# Substitutions in a nanobody against a bacterial Roadblock/LAMTOR2 domain protein

The starting design is a 123-residue nanobody modelled against a bacterial Roadblock/LAMTOR2 domain-containing protein, with CDR3 lying along a target strand and CDR2 and the framework covering a helix. All structures and binding effects here are computed, not measured.

Target: MNRLLEKLNEIPGVLGSMVMTDDGIPVASRLSEEIDEECVAAFSSTARLAVNRTAMHCSGEEPEEVILEAEGGNLLLINLDGATLAVMTHAGLELNTGLLEIRSLARRLSGILEIRIS

Starting design: QVQLVESGGGLAQAGGSLRLSCAASGRTSSILAAAWFRQPPGKEREFVAAGDRDLSTPYYADSVKGRFTISRDNAKNTVYLQMNSLKPEDTAVYYCAAIAPRSGSITRLRLYWGQGTQVTVSS

Predicted starting complex, target first:
Amino acid sequence: MNRLLEKLNEIPGVLGSMVMTDDGIPVASRLSEEIDEECVAAFSSTARLAVNRTAMHCSGEEPEEVILEAEGGNLLLINLDGATLAVMTHAGLELNTGLLEIRSLARRLSGILEIRIS
Amino acid sequence: QVQLVESGGGLAQAGGSLRLSCAASGRTSSILAAAWFRQPPGKEREFVAAGDRDLSTPYYADSVKGRFTISRDNAKNTVYLQMNSLKPEDTAVYYCAAIAPRSGSITRLRLYWGQGTQVTVSS
């Protein structure tokens, strides 16, 4: 798991990454010292909960990806089916090839988590 | 699209209490979550508390757990921060924040900030 987070952080524009349970408990992280793990976990879990409640009323499906835009960059939240991958990025990453690599690594993380959970 | 205005700051003695308010206006029905941050003198802005619209499972920074409570008034579009057992270390500008869709998509969210309210705790 930590090796995949290291690979995520090598993608240009990625500033840090974390895997957490859906209720906000960190499982693994690769964050710089400037990034507050508690803050990332709290915001990620709050945003996912709020979005999932709204999506279930409208479409009946949980979104695979959520992007939270802020002044200093973006927080990308990816559903891992029982867990959440949080990826912090530079403001411009959302529209380039980096997103394809992030999705590829997220699928590998989801496979690892399914083995451990089941 | 969303405007946030904090109030209720001021001077308190150590051990005292204050309640901050964050009034939301504009497209308030689109707000999915709210949070409180603070910026102590000479330090970076730090997380205090957060919760979704219902505040069903609020999150607190370790430094404020058991002393601060985030709450809301459904009728007034207002989020509160009840601050008890105040310490001089709680001296900061307190900011309200909200998470809402940027434009029509609930999977593309933006973080909105209020102007801040000063809290000063003397010993």

Numbering is sequential along each chain, not an antibody scheme, and substitutions always refer to the binder.

In CDR3, Thr107, Leu109 and Leu111 form backbone hydrogen bonds with target Ile67 and Glu69. Framework Phe37 and Phe47 cover target Cys39, Ala42 and Phe43, while Asp52 and Asp54 in CDR2 form salt bridges with target Arg53.

## I99Y and T107V

With these substitutions installed, the predicted binding is about equivalent. Tyr99 trades target Phe43 for Thr46 and Ala47. Val107 loses target Val66 but keeps the backbone bond to Ile67, which needs no side-chain hydroxyl. The starting design remains the working design.

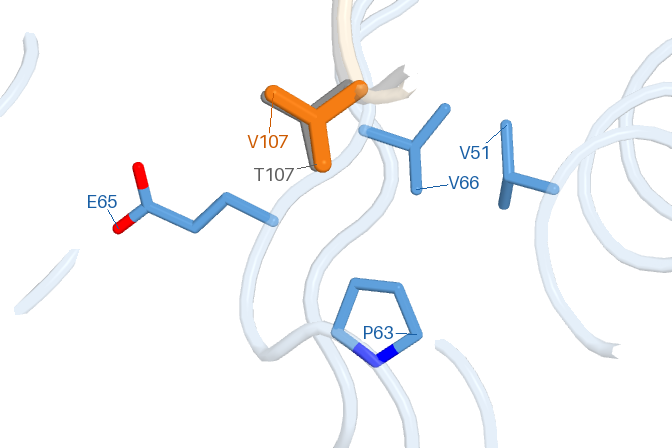
T107V near target Val51, Pro63, Glu65 and Val66, with the old side chain gray, the new one orange and target residues blue. Each close-up shows one of several predicted models, with close polar atoms joined by dashes; the text follows the consensus of the predictions, so the two can differ.

## I99V and T107W

Predicted affinity is far lower, and the candidate has no reliable bound model. Valine shortens a side chain that reached target Phe43 and Leu68, while tryptophan may crowd Pro63 and Val66. Neither is kept.

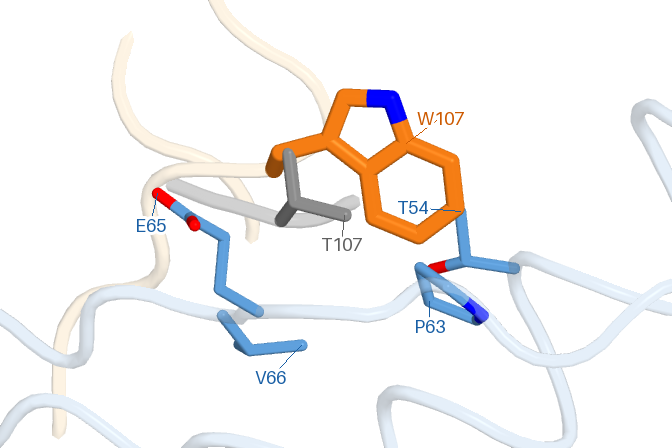
T107W near target Thr54, Pro63, Glu65 and Val66.

## D54S, I106P and L111A

This candidate is expected to bind far less strongly, with no dependable placement. Serine removes a charge facing target Arg53, proline constrains CDR3 beside the helix, and alanine shortens the side chain touching target Phe43 and Ala70. Their effects cannot be separated.

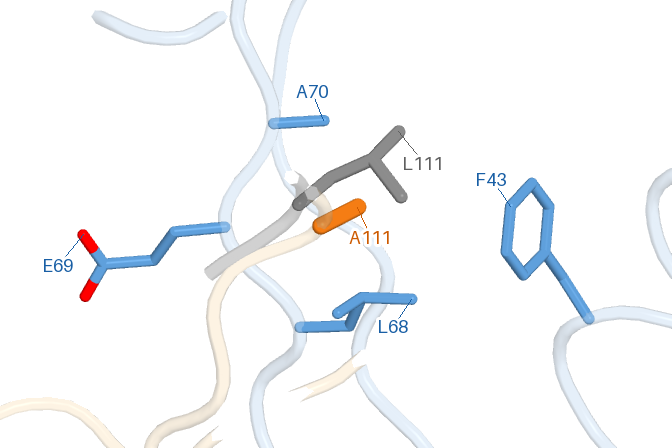
L111A near target Phe43, Leu68, Glu69 and Ala70.

## D52E, Y59H and R102Y

This trio improves predicted binding. Glu52 keeps the salt bridge to target Arg53, and its longer chain now also lies against that residue. His59 exchanges a hydrogen bond to the target's Asp23 backbone for one to Ser45. Tyr102 replaces a salt bridge to target Glu69 with a hydrogen bond. All three enter the working design.

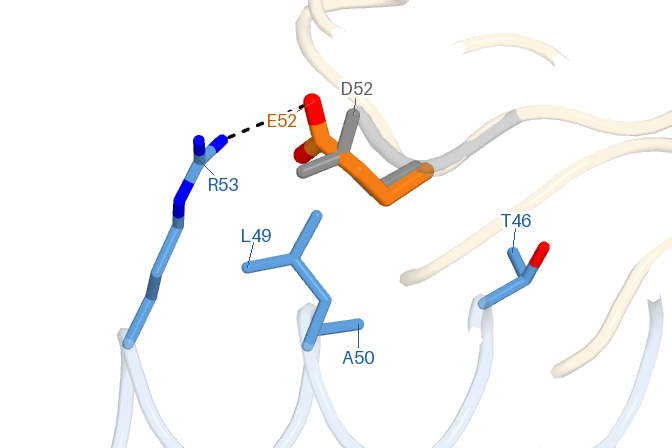
D52E near target Thr46, Leu49, Ala50 and Arg53.

## A35Q, H59Q and L111Y

Modelled engagement fades sharply, leaving no trustworthy complex. Ala35 and Leu111 both touch target Phe43, so larger, more polar replacements may fit poorly there. Replacing His59 also disturbs the partner of target Ser45. The candidate is dropped.

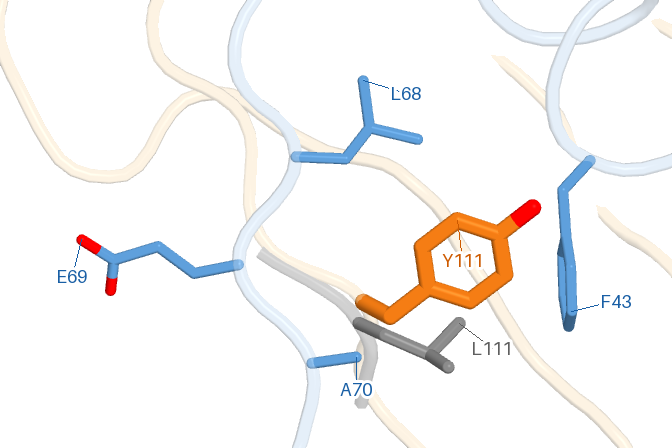
L111Y near target Phe43, Leu68, Glu69 and Ala70.

## S56T and R108Y

The model rates this an equivalent binder. Thr56 keeps the hydrogen bond to target Arg53 and adds some packing, while Tyr108 rests on target Ile67 as arginine did. Both preserve existing roles, and neither is carried forward.

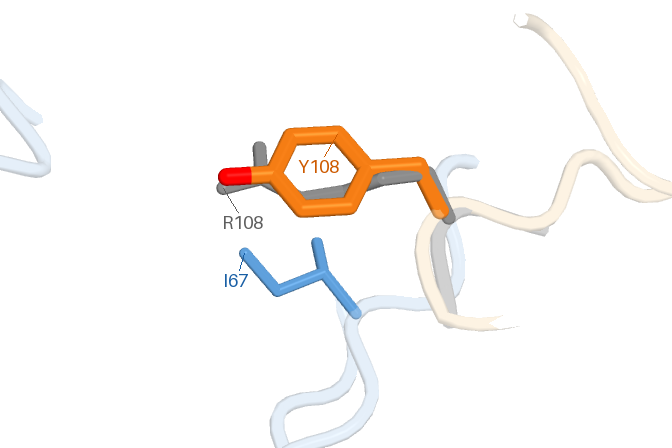
R108Y beside target Ile67.

## A50Q, Y102Q and I106V

Computed affinity is lower than the working design's. Gln50 gains a hydrogen bond to target Thr46, but Gln102 loses packing against Glu69, and Val106 keeps Thr54 while losing Val51 and Ala55. Lost packing may outweigh the new bond.

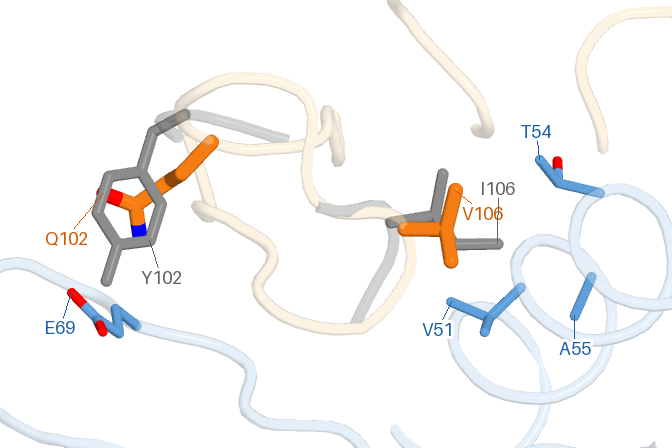
I106V and Y102Q with target Val51, Thr54, Ala55 and Glu69.

## E52D and L111A

This pair is predicted to bind less strongly. Asp52 retains the salt bridge but no longer reaches target Leu49. Ala111 retains its backbone bond but loses target Phe43 and Ala70. With both polar links intact, reduced nonpolar contact is the likely cost.

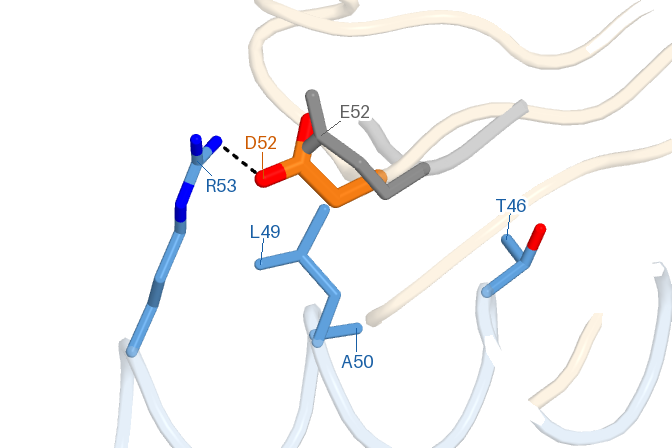
E52D near target Thr46, Leu49, Ala50 and Arg53.

## L109Y and L111N

These substitutions severely impair predicted binding, and no convincing complex emerges. The leucines covered target Val66, Leu68, Phe43 and Ala70, a greasy surface that probably suits neither bulky tyrosine nor polar asparagine. Both leucines stay.

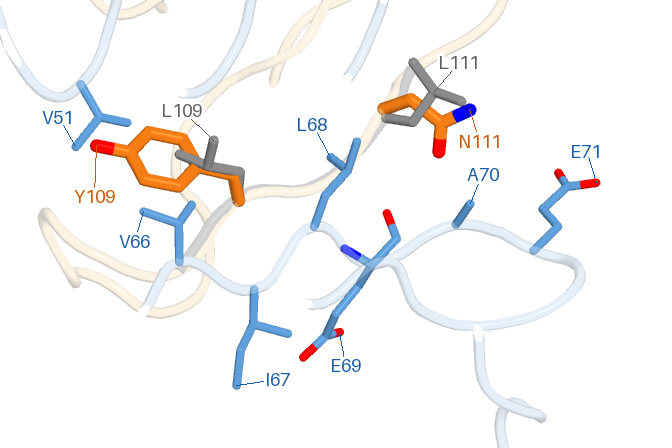
L109Y and L111N laid onto the earlier design's pose, near target Val66, Leu68, Glu69 and Ala70.

## I106W, R108W and L109K

Engagement is expected to collapse, and the binder's position is uncertain. Lys109 would put a charge against target Val66 and Leu68, and two tryptophans add considerable bulk. Either could explain the result, and nothing is kept.

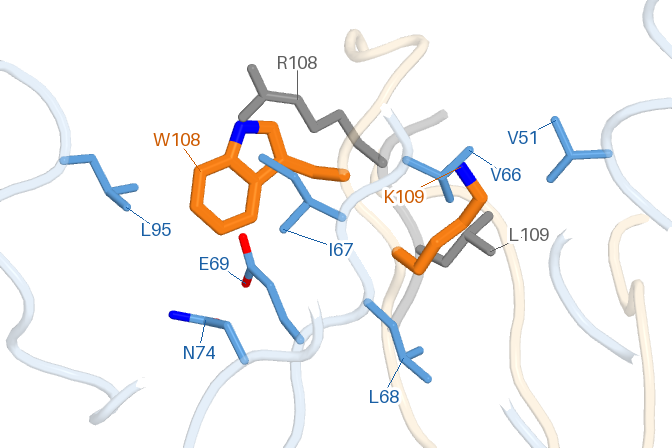
L109K and R108W laid onto the earlier design's pose, near target Val51, Val66, Ile67 and Leu68.

## L32Y and A50I

With this pair installed, the binder is predicted to be superior. Both old side chains only grazed the helix. Tyr32 now lies against target Ala50, Val51 and Thr54, and Ile50 against Ala42, Phe43 and Thr46. Filling these gaps plausibly outweighs a few losses, including binder Leu111's contact with target Phe43. Both join the working design.

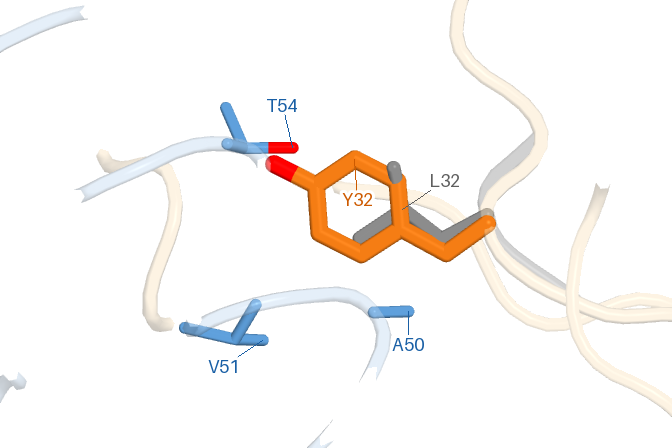
L32Y near target Ala50, Val51 and Thr54.

## Y32F and L109S

Predicted affinity falls a long way. Phe32 loses target Thr54. Ser109 keeps both backbone bonds but gives up target Val51, Val66 and Leu68, suggesting that strand pairing needs hydrophobic support. The pair is discarded.

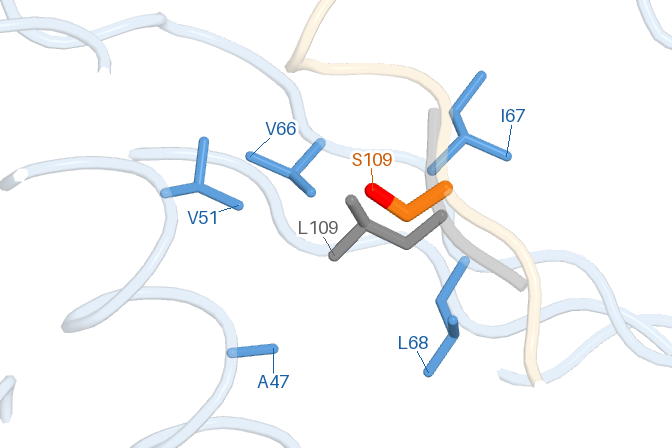
L109S near target Ala47, Val51, Val66, Ile67 and Leu68.

## Y32L, H59Y and Y102R

This candidate is computed to bind about as strongly as the working design, which stays. All three are reversions: Leu32 only brushes the helix, Tyr59 regains its bond to the target's Asp23 backbone, and Arg102 its salt bridge to Glu69. Only Ile50 and Glu52 now differ from the start, so they probably carry much of the gain, although the reversions could offset one another.

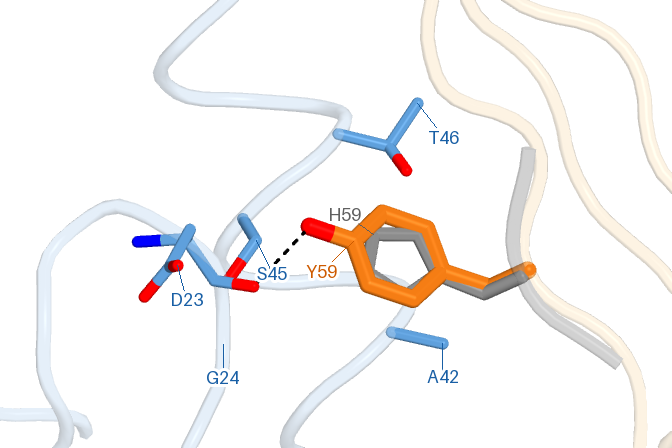
H59Y near target Asp23, Ala42, Ser45 and Thr46.

## Y32F, I106L and L109H

This set greatly impairs modelled binding. Phe32 again loses target Thr54, and Leu106 makes only glancing contact. His109 keeps its backbone bonds and target Val51 but loses Val66 and Leu68, much as serine did. None is adopted.

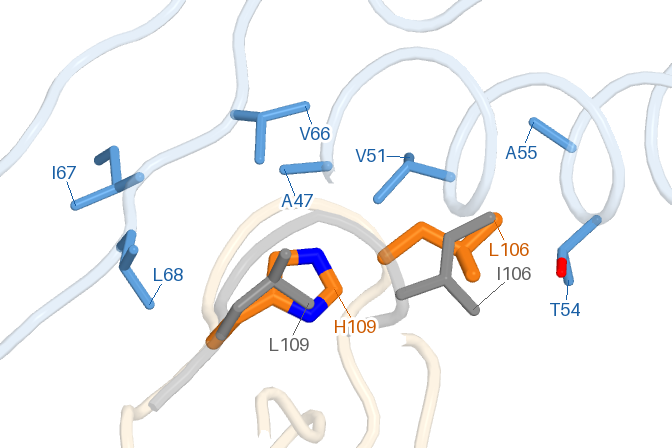
L109H and I106L near target Val51, Thr54, Ala55, Val66 and Leu68.

## D54G and S103P

Predicted engagement intensifies. Gly54 gives up a salt bridge to target Arg53, and position 103 has no consistent target contact before or after. Binder Glu52 gains target Thr46 and binder Ile106 gains Cys58, but other polar links disappear, so contacts do not readily explain the gain. Glycine's freedom or proline's rigidity may favor the bound loop shapes. Both enter the working design.

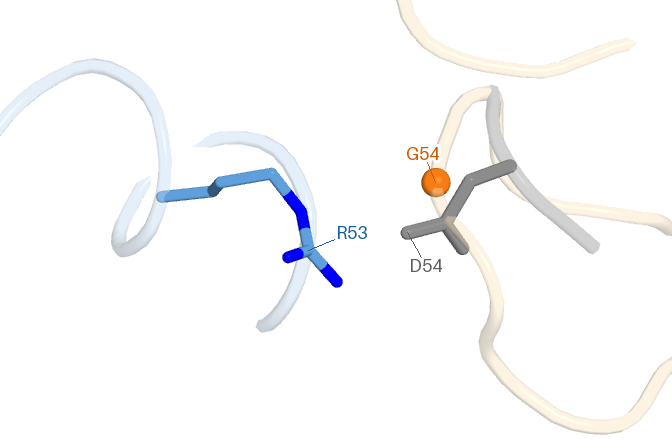
D54G beside target Arg53.

## I106V and L111H

With these installed, the binder is predicted to be far inferior. Val106 trades target Cys58 for Ala55. His111 still hydrogen-bonds to the target's Glu69 backbone, but loses the backbone-to-backbone pairing and the Ala70 contact, which may loosen the strand. Neither is kept.

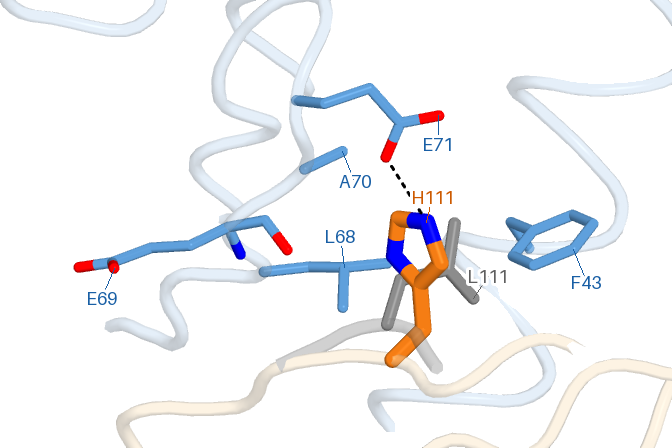
L111H near target Phe43, Leu68, Glu69, Ala70 and Glu71.

## The final design

The best design overall carries L32Y, A50I, D52E, D54G, Y59H, R102Y and S103P. Its interface is confidently modelled, and its predicted binding is far better than the starting design's.

Final sequence: QVQLVESGGGLAQAGGSLRLSCAASGRTSSIYAAAWFRQPPGKEREFVAIGERGLSTPHYADSVKGRFTISRDNAKNTVYLQMNSLKPEDTAVYYCAAIAPYPGSITRLRLYWGQGTQVTVSS

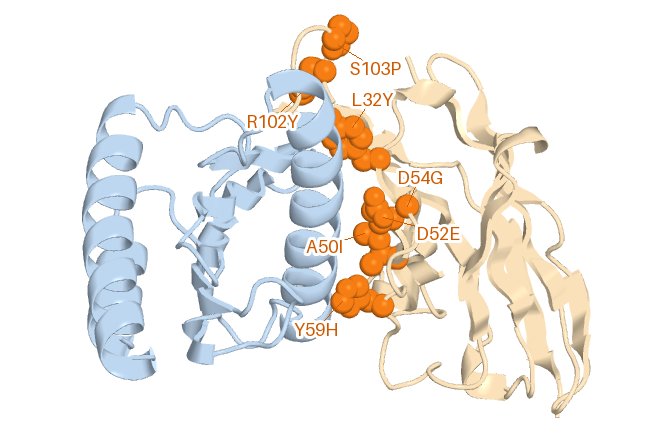
The final complex, with the target pale blue, the binder pale orange and side chains that differ from the start as orange spheres.

## What this target wants

The predictions favor CDR3 backbone pairing with target Ile67 and Glu69, supported by Leu109 over target Val51, Val66 and Leu68, Leu111 against Ala70, and Ile106 on the helix. Every candidate that replaces one of these three fares worse, though always alongside other substitutions.

Around target Phe43, they favor nonpolar cover from binder Ala35, Phe37, Phe47, Ile50 and Ile99. Target Arg53 appears well served by glutamate at binder position 52, without a second acid at 54. Binder positions 32, 56, 59, 102 and 108 look more forgiving.

The models argue against polar or charged replacements for the two CDR3 leucines, shortening Leu111 or Ile106, and probably tryptophan along the paired strand.